The target is CNPV029, a C-type lectin-like protein, and the sequence used may represent a single domain of it.

Target sequence: MGLNIYITCISILLSYTLYNYYYEYSRDNKITYLRESCHDNWVRHSDKCYFASLHKVSWKDGFDRCNLIGAKMLNNSILSEDRIPVILYKNHWLDKTGSAIFVKDEDYCEFVNYDNKKPFISTTSCNSSMFYVCVSDIMRLL

Its site is approached by a helical minibinder of 66 residues, which starts as: SEEDRRIPIIRPIIRRIYAAIENGDKAATRALIDELGEEIAKLPETPANQSYKFFLRRVKTDVLAQ

Predicted complex (target, then binder):
């Protein structure tokens, strides 16, 4: 009679501790798996991470700032996306790579113009001040 | 989808936030951040919604905390 009560209490305690252990383990794995994402202050879209500047800079400064942090300035491939991330919806510089930059005048740089209903590529002086966007691959396993 | 119905509402707010930041108008920036927060609260919890929350936090710390 008394032994059965002790066995029952021990079994409940063991079940409870095992449940909590597996729950914590599962939660920790889920958290680790969910950290397959972007750094804080970056915007995830599809399999990429985007950093949208909050200040305007020259084209060269934007290009250099993206490279400095191990990313690349966004190029015109963003216009092929079905939905451009809403946080990127302001005029921003474009990387010259992959653009038709054949320009006789190296002082002109491309940017995406969102002022109209449909975004399109326009040009202006590279020394103008404009927002920039960096892009990198999504982080995995960390 | 719910997010698709909210995008036309959220997009103009974000554009106004960038404009207010450029003008140095912290009061307008703060009001627009509150407006965006209300619209984001109506969205389901998805990775996209998480990105909006990071954006709000970034504006608060990098622009408004000056």
């Amino acid at each position: 009679m008394g032994l059965n009560i002790y066995i029952t209490c021990i079994s409940i305690l063991l079940s409870y501790t095992l449940y909590n252990y597996y729950y914590e383990y599962s939660r920790d794995n889920k958290i680790t798996y969910l950290r397959e994402s972007c750094h804080d202050n970056w915007v995830r879209h599809s399999d990429k991470c985007y950093f949208a500047s909050l200040h305007k800079v020259s084209w060269k400064d934007g290009f250099d700032r993206c490279n400095l942090i191990g990313a690349k300035m966004l190029n015109n491939s963003i216009l092929s996306e079905d939905r451009i991330p809403v946080i990127l919806y302001k005029n921003h510089w474009l990387d010259k790579t992959g653009s038709a930059i054949f320009v006789k005048d190296e002082d002109y740089c491309e940017f995406v113009n969102y002022d109209n209903k449909k975004p399109f590529i326009s040009t202006t002086s590279c020394n103008s001040s404009m927002f920039y966007v960096c892009v990198s691959d999504i982080m995995r396993l960390l | 989808s719910e997010e698709d119905r909210r995008i036309p509402i959220i997009r103009p707010i974000i554009r106004r936030i960038y404009a207010a930041i450029e003008n140095g108008d912290k009061a307008a920036t703060r009001a627009l951040i509150d407006e965006l927060g209300e619209e984001i609260a109506k969205l389901p919890e998805t990775p996209a919604n998480q990105s909006y929350k990071f954006f709000l936090r970034r504006v608060k710390t990098d622009v408004l905390a000056q």

The target's site comprises Val86 and Ile87 in a helix, Val43, Phe51 and Ala52 in strands, and loop residues including Asn41, Leu54, Lys56, Arg83, Tyr89, Lys90 and Phe131. The binder faces it with helices 1 and 3. All structures and outcomes described here are computed predictions, and none has been measured.

## Trial 1: position 62

In a word, the prediction for aspartate 62 to glutamate is better. On binder helix 3, Asp62 only grazes target Leu54, whereas Glu62 packs against it, probably because the extra methylene supplies the reach. The edit enters the parent sequence.

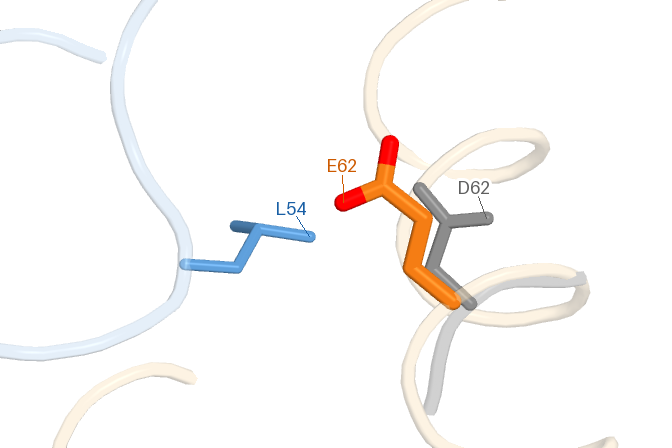
Aspartate 62 to glutamate beside target Leu54, with the old side chain gray, the new one orange and target residues blue. Each close-up shows one of several predicted models, with close polar atoms joined by dashes; only those that persist from model to model count as bonds in the text.

## Trial 2: position 22

Here glutamate 22 to glutamine is examined, and predicted binding is greatly diminished. Glu22, on binder helix 1, lies against target Lys56 and Phe131 and forms a salt bridge with the lysine. The variant cannot be placed reliably, but since glutamine is similar in size, the lost charge is the likely cause. Glu22 stays.

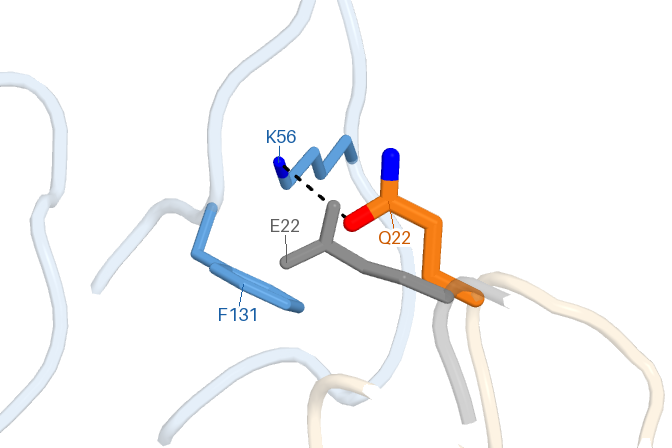
Glutamate 22 to glutamine, with target Lys56 and Phe131.

## Trial 3: position 21

With isoleucine 21 changed to tryptophan, modelled binding is far worse. Ile21 on binder helix 1 rests against target Leu54, while the variant's contacts are uncertain. The bulky indole may not fit a space that suits isoleucine, and the edit is dropped.

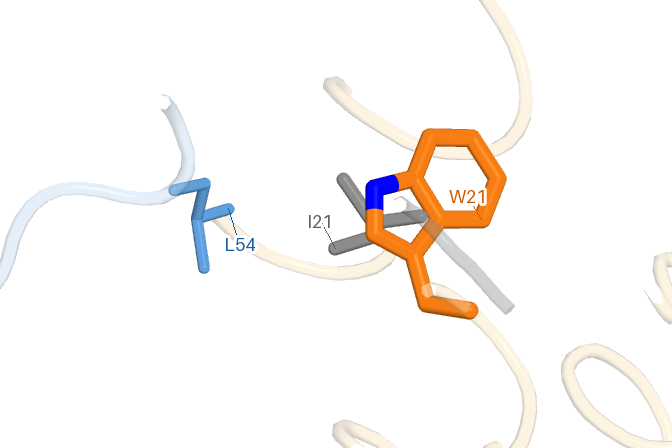
Isoleucine 21 to tryptophan, with target Leu54.

## Trial 4: position 18

The tyrosine 18 to leucine variant is predicted to bind less avidly than the parent sequence. From binder helix 1, Tyr18 hydrogen bonds to target Lys90 and the Ile87 backbone, and packs against Lys90 and Phe131. No dependable arrangement emerges for leucine, which lacks both the hydroxyl and the ring that presumably secure this position. Tyr18 is retained.

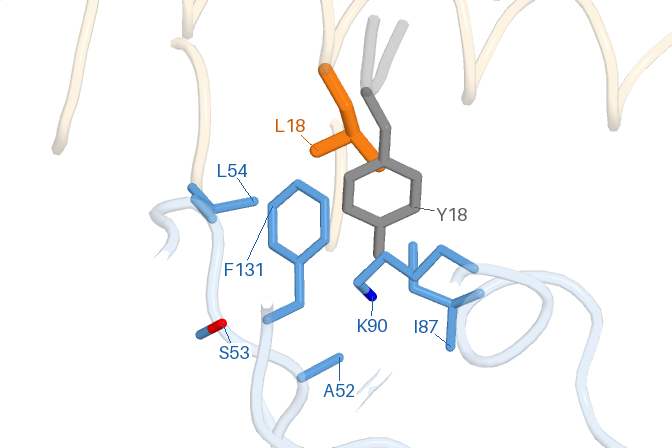
Tyrosine 18 to leucine, with target residues including Ile87, Lys90 and Phe131.

## Trial 5: position 58

Put briefly, the prediction for arginine 58 to glutamine is far worse. Arg58, on binder helix 3, lies against target Asn41, Phe51 and Leu54 and hydrogen bonds to the Ala52 backbone. The variant's placement is unresolved. Glutamine can donate hydrogen bonds, but it is uncharged and may be too short, and the edit is discarded.

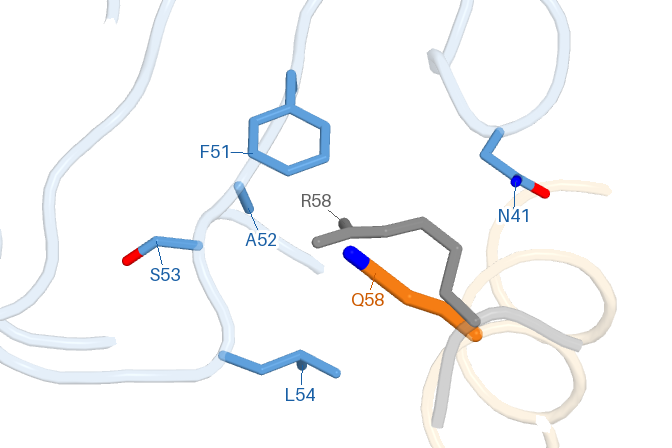
Arginine 58 to glutamine, with target Asn41 and Phe51 through Leu54.

## Trial 6: position 58

This trial examines arginine 58 to isoleucine, which sharply reduces predicted binding. The new contacts are unclear, but an isoleucine side chain cannot reproduce the hydrogen bond to target Ala52. Hydrophobicity near target Phe51 and Leu54 apparently does not compensate, and Arg58 stays.

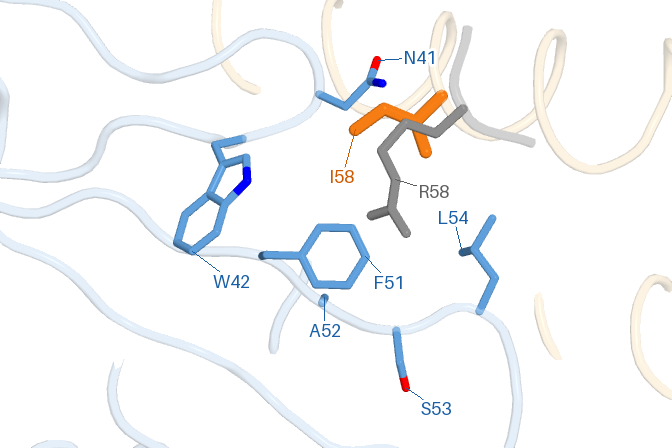
Arginine 58 to isoleucine, with target Asn41, Trp42 and Phe51 through Leu54.

## Trial 7: position 58

Under the edit of arginine 58 to phenylalanine, computed binding is far worse, and no trustworthy complex results. The ring is flat, like arginine's guanidinium group, but has neither charge nor a donor for the target's Ala52 backbone. Flatness alone seems insufficient, and the parent sequence stands.

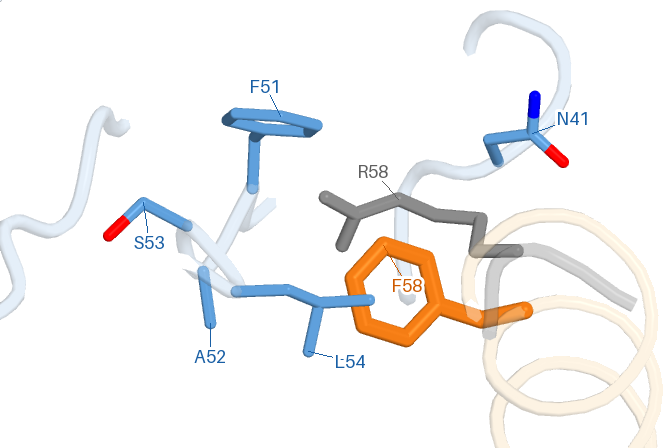
Arginine 58 to phenylalanine, with target Asn41 and Phe51 through Leu54.

## Trial 8: position 58

The arginine 58 to valine variant is expected to bind much less avidly than the parent sequence. Its position on the target is undetermined, although such a short, nonpolar side chain is unlikely to span target Asn41, Phe51 and Leu54 as arginine does. It is not kept.

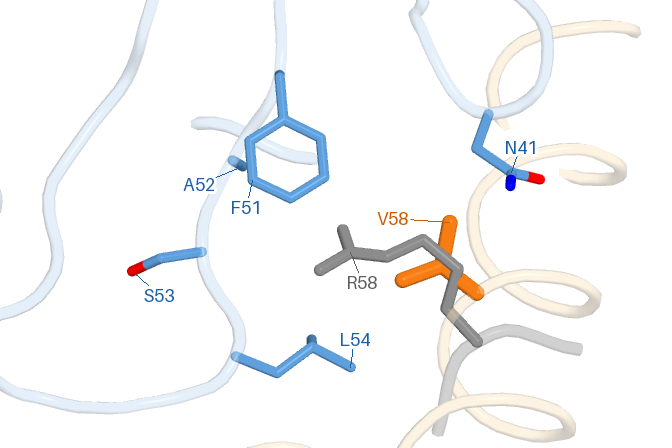
Arginine 58 to valine, with target Asn41 and Phe51 through Leu54.

## Trial 9: position 55

In short, the prediction for phenylalanine 55 to valine is far worse. Phe55 on binder helix 3 touches both Leu54 and Ile87 of the target, joining two hydrophobic parts of the site. The variant has no well-defined binding mode, plausibly because valine is too small to bridge them. Phe55 remains.

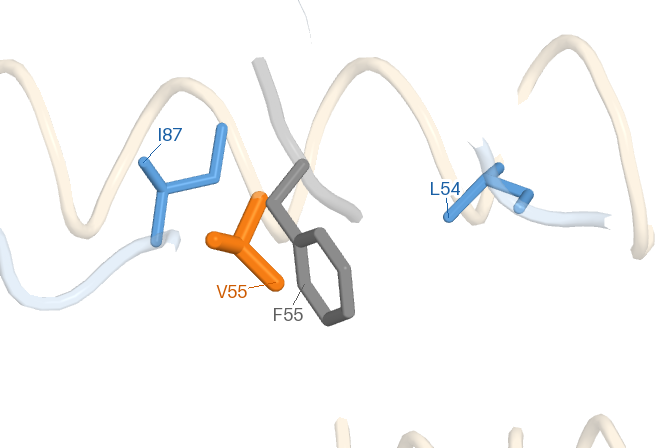
Phenylalanine 55 to valine, with target Leu54 and Ile87.

## Trial 10: position 21

Here isoleucine 21 to valine is examined, and modelled binding is diminished. Valine is one carbon smaller and may fall short of target Leu54, though its contacts cannot be assigned. Together with the tryptophan result, this suggests a narrow tolerance for size. Ile21 is kept.

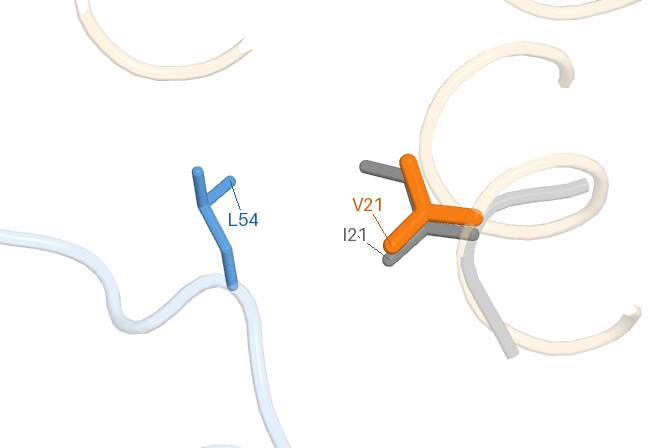
Isoleucine 21 to valine, with target Leu54.

## Trial 11: position 58

With arginine 58 changed to leucine, predicted binding is far worse. The variant has no reliable placement and is dropped. All five replacements lack arginine's length and charged tip, so the position probably depends on some combination of reach, charge and the hydrogen bond to target Ala52.

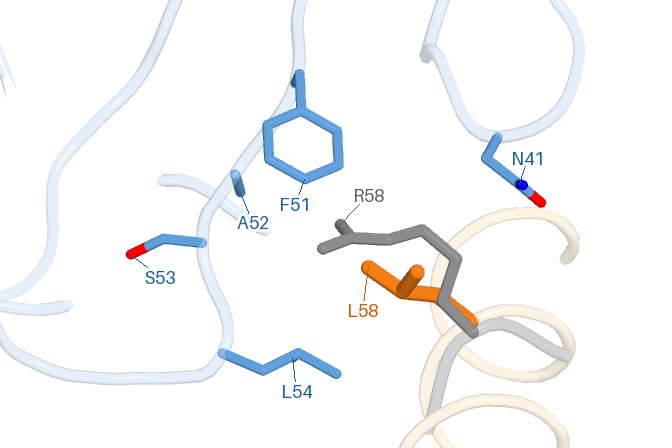
Arginine 58 to leucine, with target Asn41 and Phe51 through Leu54.

## Trial 12: position 18

The tyrosine 18 to lysine variant is predicted to bind far less avidly than the parent sequence. Its bound geometry is uncertain. Like leucine, lysine removes the ring that meets target Lys90 and Phe131, and possible repulsion from Lys90 could explain the larger penalty. Tyr18 stays.

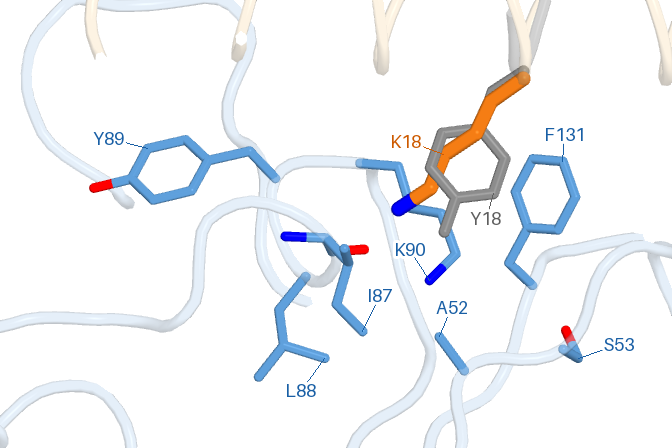
Tyrosine 18 to lysine, superimposed on the parent's pose, with target residues including Ile87, Lys90 and Phe131.

## Trial 13: position 11

In a word, the prediction for arginine 11 to phenylalanine is neutral. Either side chain, on binder helix 1, packs against target Val86 and Tyr89. Elsewhere, binder Tyr18 gains contact with target Leu54, while binder Ile14 loses target Val86 and Ile87, and binder Arg15 loses its salt bridge to target Asp115. These shifts may roughly cancel, and the parent sequence is unchanged.

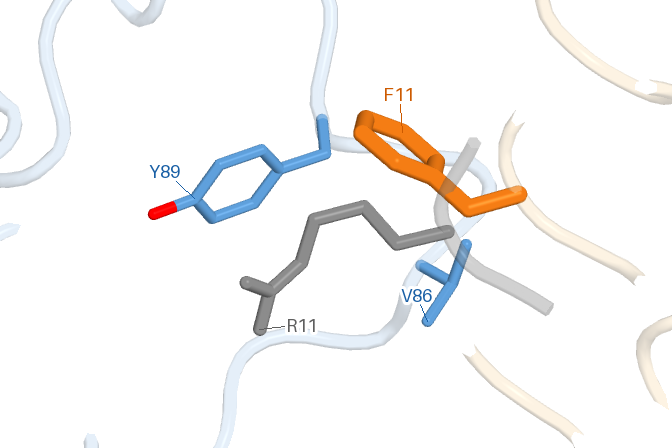
Arginine 11 to phenylalanine, with target Val86 and Tyr89.

## Trial 14: position 11

This trial examines arginine 11 to lysine, which enhances predicted binding. Lys11 keeps the charge and the packing against target Val86 and Tyr89, so its own contacts do not explain the gain. Binder Arg15 acquires a hydrogen bond to the target's Tyr89 backbone, perhaps given room by the slimmer lysine. Lys11 joins Glu62 in the parent sequence.

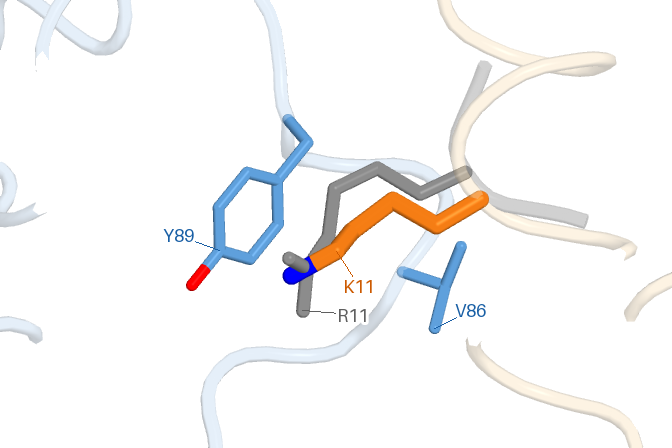
Arginine 11 to lysine, with target Val86 and Tyr89.

## Trial 15: position 22

Under glutamate 22 to glutamine, now applied to the updated parent sequence, computed binding is again far worse. Gln22 still touches target Lys56 but loses the salt bridge and the contact with target Phe131. A salt bridge from binder Arg57 to target Asp40 also disappears. The result supports a need for negative charge here, and Glu22 is retained.

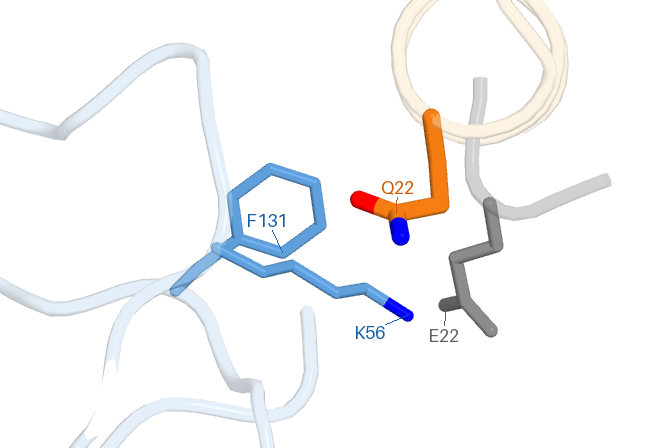
Glutamate 22 to glutamine in the Lys11 binder, with target Lys56 and Phe131.

## Trial 16: position 22

The glutamate 22 to tyrosine variant is expected to bind much less avidly than the parent sequence. It cannot be positioned with confidence and is set aside. Tyrosine, like glutamine, offers no charge to pair with target Lys56, and a ring near target Phe131 appears to be no substitute.

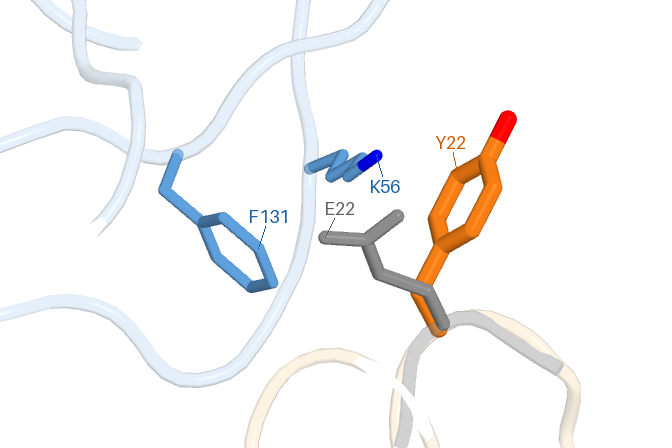
Glutamate 22 to tyrosine, with target Lys56 and Phe131.

## Trial 17: position 54

Put briefly, the prediction for phenylalanine 54 to isoleucine is better. On binder helix 3, Phe54 meets target Asn41, whereas Ile54 meets both Asn41 and Val43, suggesting that the branched chain fits this surface more closely. Binder Tyr18 also gains contact with target Leu54. The improvement comes despite binder Arg15 losing its hydrogen bond to target Tyr89, binder Arg57 its salt bridge to target Asp40, and binder Val63 its contact with target Leu54. The edit is carried forward.

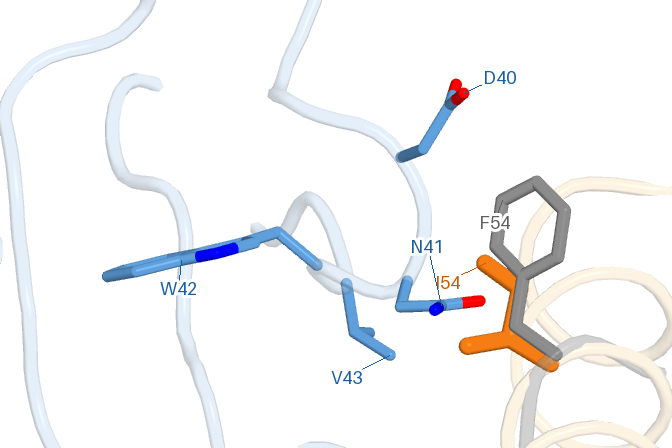
Phenylalanine 54 to isoleucine, with target Asp40, Asn41, Trp42 and Val43.

## The resulting design and the target's preferences

The best design overall combines Lys11, Ile54 and Glu62. It is predicted to bind far better than the starting design, and its interface is modelled with confidence.

Final sequence: SEEDRRIPIIKPIIRRIYAAIENGDKAATRALIDELGEEIAKLPETPANQSYKIFLRRVKTEVLAQ

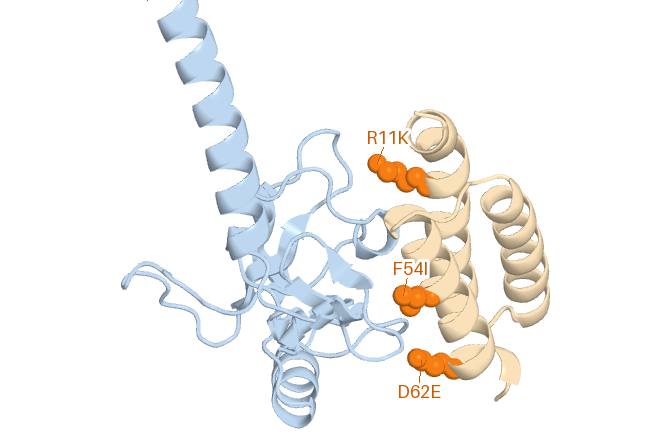
The whole final complex, with the target pale blue, the binder pale orange and side chains that differ from the start as orange spheres.

On binder helix 1, the predictions favor tyrosine at 18, with its ring against target Leu54, Lys90 and Phe131 and a hydrogen bond to the Ile87 backbone. They also favor mid-sized, hydrophobic isoleucine at 21 and negatively charged glutamate at 22, opposite target Lys56. Position 11, facing target Val86 and Tyr89, is more tolerant, with lysine preferred among the residues tried.

On binder helix 3, they favor arginine at 58 to reach the target's Ala52 backbone, and a large hydrophobic ring at 55 between target Leu54 and Ile87. Isoleucine at 54 adds packing with target Val43, as glutamate at 62 does with target Leu54. The changes to avoid, by these predictions, are removing the ring at 18 or 55, enlarging or shrinking residue 21, neutralizing residue 22, and exchanging Arg58 for a shorter, uncharged side chain.